# Designing a minibinder against a FAM136A-like protein

The target, a FAM136A-like protein (DUF842) from Brassicaceae, possibly one domain of it: MQKAYFKCAYECFDRTRTHAEISRCAESCSVPITNAQNYFDNEMSVFQERLNRSLVVCQDKFEVAKQQKTRSEAVNDLEHCVNQTVDEAVKTLPNLVSRMKKALSITD

The starting binder, of 83 residues: MDEEKKEKKIIKKIIRKIFSPAIKLARRKMFDIVFNGPGEIDFDEIEEEFKEGASYIVRVIYRLMEEEEEEEEEEEEEEEEED

The binder laid two helices along a helical face of the target. There, F40, M44, F47, L51, L55, V86, V90, L93 and V97 formed a hydrophobic strip, bordered by charged residues such as D41, E49, D60, R71 and D87. Every structure and effect described here was computed by comparing predicted complexes, and none was measured. Swaps always refer to binder residues.

## 1. K9->E/M30->I/F35->V

The predicted consequence of K9->E/M30->I/F35->V was much worse binding, with no reliable placement on the target. Binder K9 had no steady partner, but M30 had nestled among target F40, M44, L93, L96 and V97, and F35 against A36, Q37, F40 and L104. Shorter, branched side chains may have filled these spaces poorly, though no single swap could be blamed.

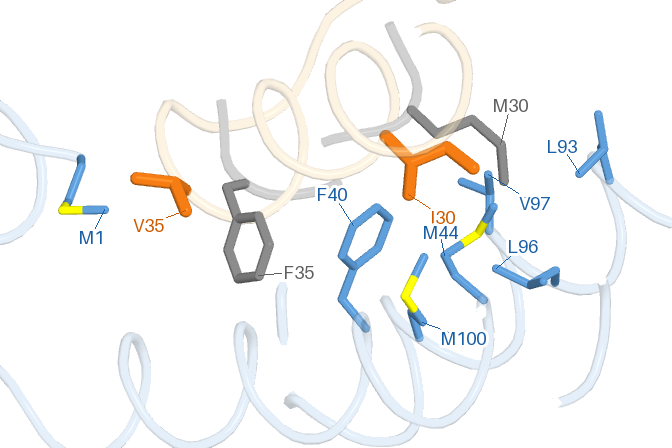
M30->I and F35->V near target F40, M44 and V97, with old side chains gray, new ones orange and target residues blue. Each close-up shows one of several predicted models, with close polar atoms joined by dashes; the text goes by what most predictions agree on, which may be fewer bonds.

## 2. R27->G/E73->A

Relative to the running best, still the starting design, R27->G/E73->A seemed to strongly disfavor the modelled complex, leaving its arrangement uncertain. Binder R27 had made a salt bridge to target D41, hydrogen-bonded to S45 and leaned on M44. Glycine offers none of this and destabilizes helices, making it a likelier cause than the swap at E73, which had no lasting contact.

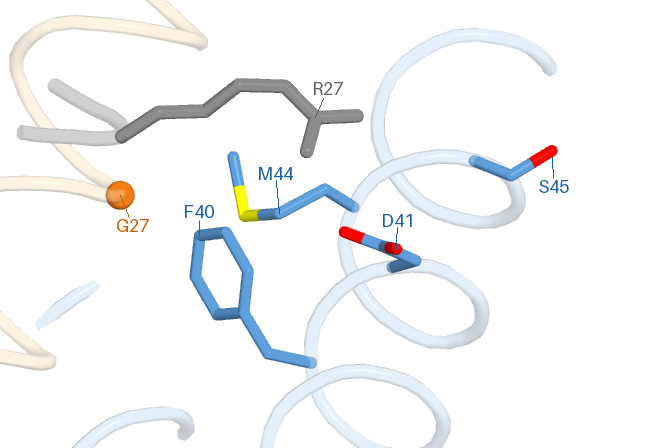
R27->G beside target D41, M44 and S45.

## 3. F35->M/F50->Y/E69->K

Here F35->M/F50->Y/E69->K lowered predicted binding sharply, and no dependable pose emerged. Binder F35 lost its ring, F50 gained a hydroxyl amid hydrophobic target F47, L51, V86 and V90, and lysine replaced the salt-bridge partner of target R71. Each was a plausible cost.

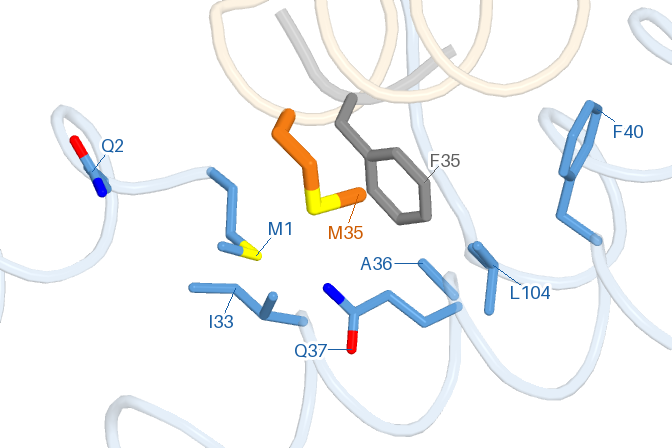
F35->M near target A36, Q37, F40 and L104.

## 4. F31->V/F35->V/E68->H

With F31->V/F35->V/E68->H, the complex was expected to form less readily. Binder position 31 traded target F40 for Q37, and position 35 left its pocket to touch only M1. H68 lost both a salt bridge to target K66 and a repulsion from E63. Removing two rings probably uncovered more than the small rearrangements elsewhere could make up.

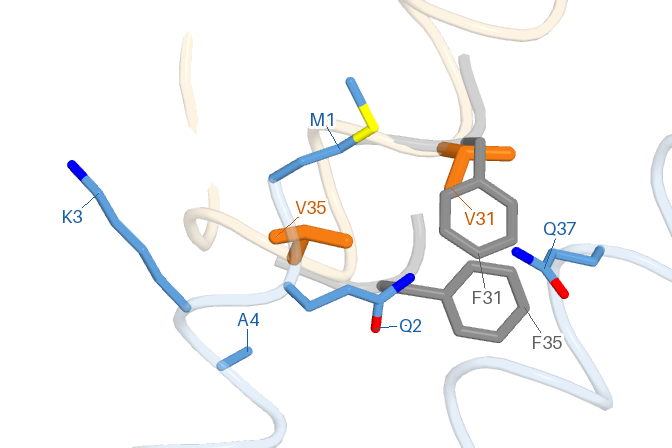
F31->V and F35->V near target M1 and Q37, with the old binder laid onto the new pose.

## 5. I15->H

For I15->H, predicted binding deteriorated severely, and the binder could not be placed with confidence. Isoleucine had rested on target N52 and L55. This lone swap suggested that a polar, flat ring was a poor substitute for an aliphatic side chain against leucine.

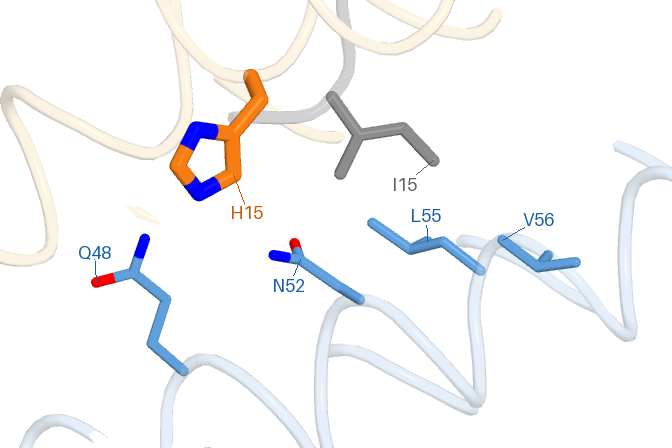
I15->H beside target N52 and L55.

## 6. E69->Q

After E69->Q, predicted binding held about level. The salt bridge to target R71 became a hydrogen bond, so a neutral polar partner appeared sufficient at this edge. The swap was not kept.

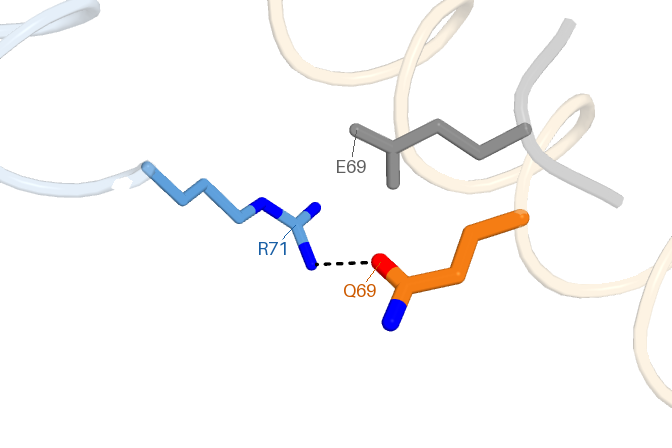
E69->Q beside target R71.

## 7. R27->K/F50->A

Compared with the running best, R27->K/F50->A seemed to disfavor the complex heavily, and the prediction gave no trustworthy pose. Lysine kept the charge facing target D41 but has fewer hydrogen-bond donors than arginine. Alanine removed the ring covering target F47, L51, V86 and V90, probably the greater loss, although the two were not separated.

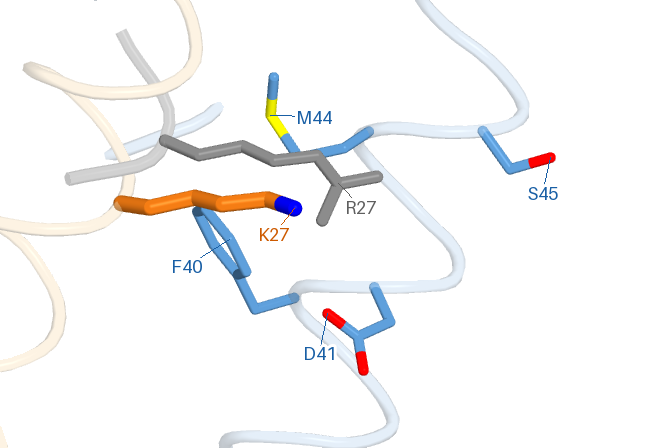
R27->K near target D41, M44 and S45.

## 8. A26->R/R27->E

Here A26->R/R27->E cut predicted binding steeply, leaving the binding mode unresolved. Binder A26 had only grazed target M44, so arginine brought bulk and charge close to the hydrophobic strip. Glutamate at 27 would have faced a like charge in target D41. Either could have upset the fit.

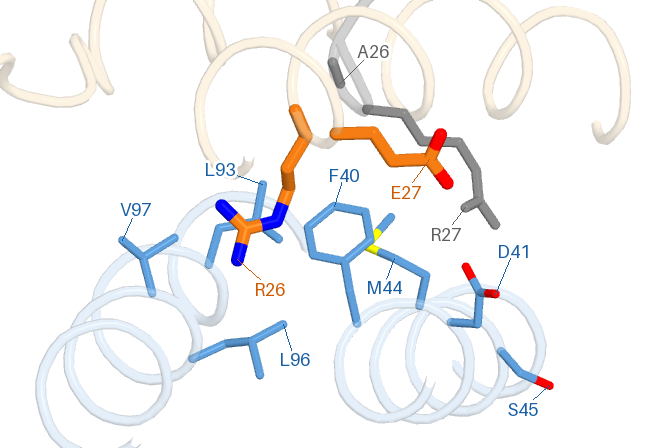
A26->R and R27->E near target F40, D41 and M44.

## 9. I11->T/I23->V/K51->E

Once the binder carried I11->T/I23->V/K51->E, its complex was predicted to form far less readily, with no settled geometry. Binder I11 had lain against target Q59 and I23 against F47 and Q48, while K51 merely brushed V86. Trimming both isoleucines may have loosened the first helix, but the charge reversal could also have contributed.

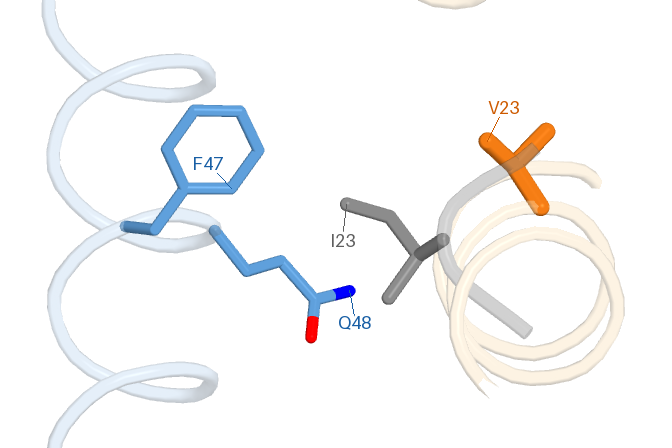
I23->V near target F47 and Q48, with the mutant laid onto the earlier design's pose.

## 10. F43->Y/F50->L

With F43->Y/F50->L, modelled binding deteriorated greatly and no convincing pose remained. Binder F43 had covered target L93 and P94, and tyrosine preserved its ring. Leucine at 50 stayed hydrophobic but offered less surface to target F47, L51, V86 and V90, which may have mattered more.

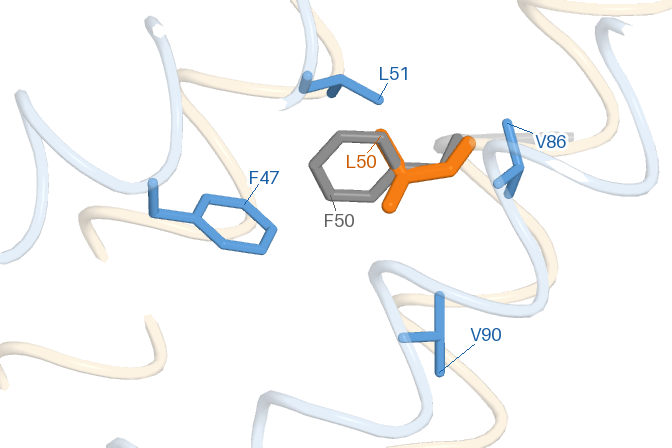
F50->L among target F47, L51, V86 and V90.

## 11. E47->W

The computed result of E47->W was far weaker binding, without a credible placement. Binder E47 had touched target V90 while sitting near the like-charged D87. Removing that repulsion might have helped, so the old contacts did not explain the result; tryptophan may simply have been too bulky.

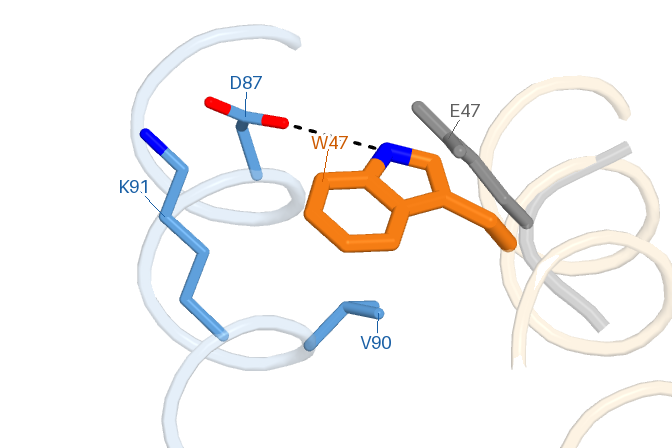
E47->W near target D87, V90 and K91.

## 12. F35->H

Relative to the running best, F35->H was predicted to disfavor the complex strongly, and the pose became uncertain. Histidine kept a ring but made it smaller and polar. Made alone, this swap suggested that the pocket of target A36, Q37, F40 and L104 preferred a large hydrophobic ring, consistent with the earlier valine and methionine mutants.

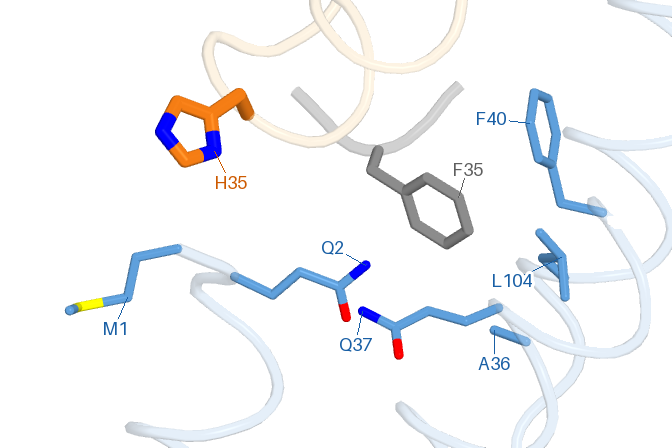
F35->H near target A36, Q37, F40 and L104, with the mutant laid onto the earlier design's pose.

## 13. K8->Y

Here K8->Y lowered predicted binding. Tyrosine lay against target V56 and D60 and hydrogen-bonded to D60, but the salt bridge to that aspartate was gone. Charge pairing apparently counted for more than added packing at this spot.

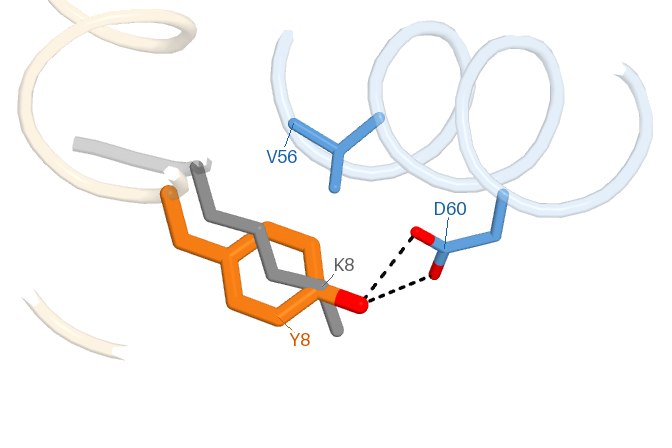
K8->Y beside target V56 and D60.

## 14. M30->I

With M30->I alone, the complex was expected to form about as readily. Isoleucine kept target F40, M44 and V97 but no longer reached L93 or L96, suggesting that those farther contacts were dispensable. This shifted suspicion for the first mutant toward its other swaps. The running best stayed unchanged.

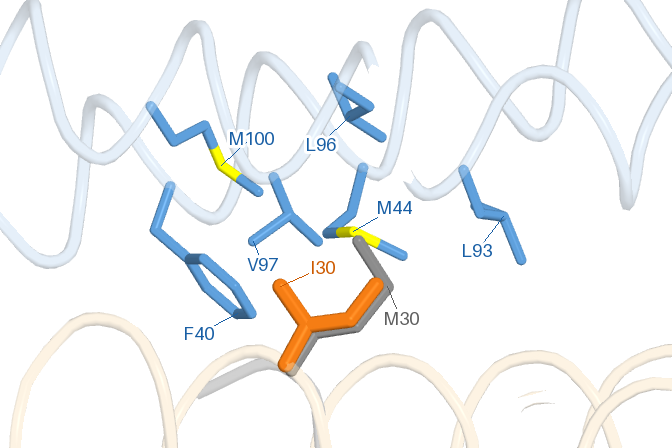
M30->I among target F40, M44, L93, L96 and V97.

## 15. I23->M

For I23->M, predicted binding improved, and this mutant became the running best. Methionine touched the same target residues, F47 and Q48, while binder F19 lost target L51 and binder R27 lost its salt bridge to D41. The contacts alone did not explain the gain; perhaps the longer, flexible chain fitted more closely.

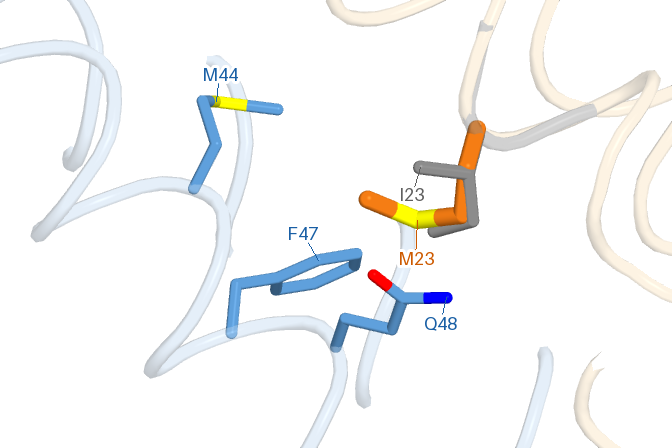
I23->M near target M44, F47 and Q48.

## 16. M23->V

The effect of M23->V on the new running best was weaker predicted binding. Valine touched target Q48 but fell short of F47, and binder R27 regained its salt bridge to D41. Reaching that aromatic ring therefore seemed more valuable than the ion pair, and methionine stayed.

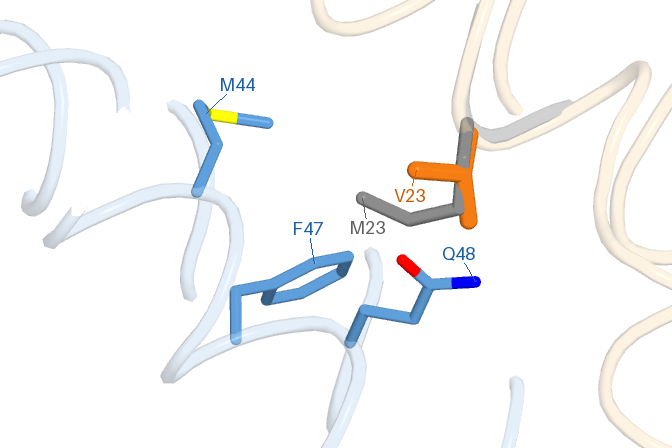
M23->V near target M44, F47 and Q48.

## 17. F43->Y/M65->V

Against the running best, F43->Y/M65->V seemed to favor the modelled complex, and both swaps were carried forward. Binder Y43 kept target L93 and P94, while V65 kept F62 and added K66. Binder F19 also recovered target L51, though F31 lost Q37. Neither swap could take sole credit, but tolerance of tyrosine here pointed to F50->L as the likelier problem in mutant 10.

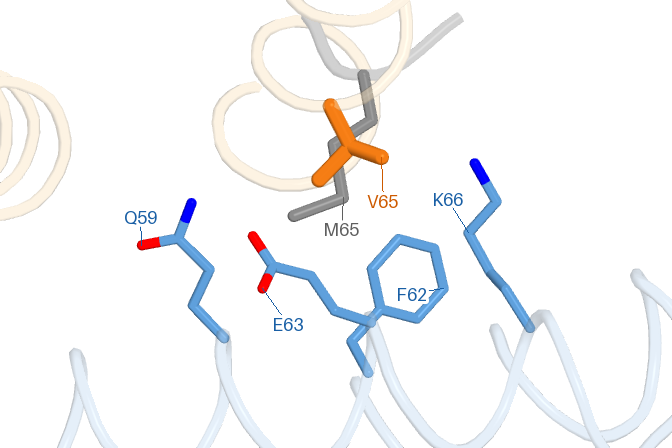
M65->V near target F62 and K66.

## 18. K12->R/M23->V/M30->I

Here K12->R/M23->V/M30->I reduced predicted binding. Binder R12 stayed on target V56 but lacked the lysine's salt bridge to E49. Binder V23 again missed target F47, and I30 missed L93 and L96. Since valine at 23 had been unfavorable alone and isoleucine at 30 roughly neutral, the valine probably contributed.

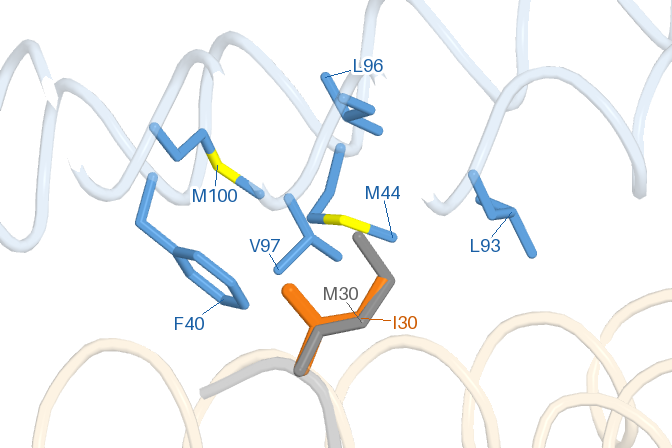
M30->I near target F40, M44, L93 and V97.

## 19. R16->T/V34->L/E66->K

After R16->T/V34->L/E66->K, the complex was predicted to form more readily, and all three swaps were kept. Binder L34 extended beyond target M100 to F40, K101 and L104. T16 exchanged a salt bridge to target E49 for a hydrogen bond to N52. Binder position 66 gave up its salt bridge to target R71, which paired with binder E72 instead. Fuller hydrophobic packing by leucine was an appealing explanation, but it was not tested alone.

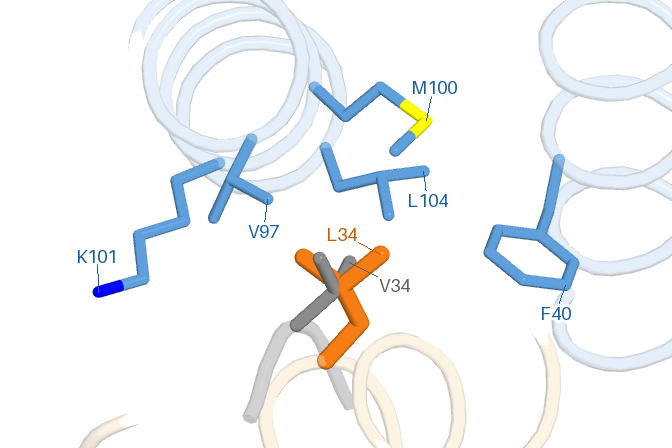
V34->L among target F40, M100, K101 and L104.

## The final design

Mutant 19 was the best overall, with a confidently modelled interface and predicted binding far better than at the start. It carried R16->T/I23->M/V34->L/F43->Y/M65->V/E66->K.

Its sequence: MDEEKKEKKIIKKIITKIFSPAMKLARRKMFDILFNGPGEIDYDEIEEEFKEGASYIVRVIYRLVKEEEEEEEEEEEEEEEED

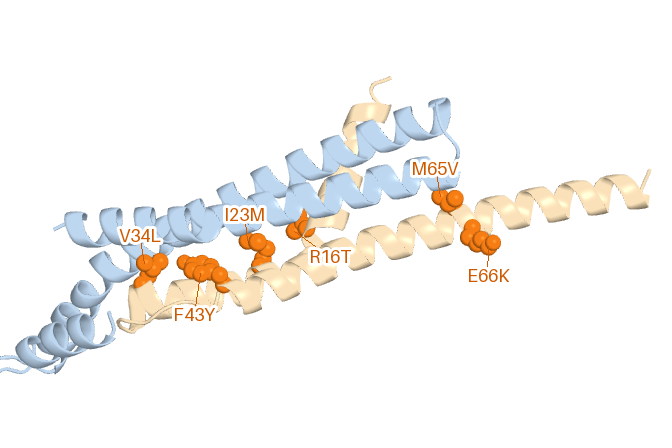
The final complex, with the target pale blue, the binder pale orange and side chains that differ from the start as orange spheres.

## What this target wants from a binder

The predictions favored continuous hydrophobic cover of the target's strip. Single swaps supported an aliphatic residue at binder 15 against target L55, methionine at 23 reaching F47, and phenylalanine at 35 against F40 and L104. Phenylalanine at 50 also looked important, although it was only changed alongside other positions. Binder F19, never varied, covered target L51, L55 and V86. Position 30 accepted methionine or isoleucine, while leucine at 34, tyrosine at 43 and valine at 65 belonged to favorable combinations.

Around the rim, the predictions preferred lysine to tyrosine at binder 8, opposite target D60, whereas position 69 did not need its charge. Every mutant replacing binder R27 fared poorly, but each carried another swap, and its salt bridge to target D41 was absent from the final design. The changes to avoid, as modelled, were histidine at 15 or 35, valine at 23, tryptophan at 47 and, less certainly, any shrinking of the rings at 31, 35 and 50.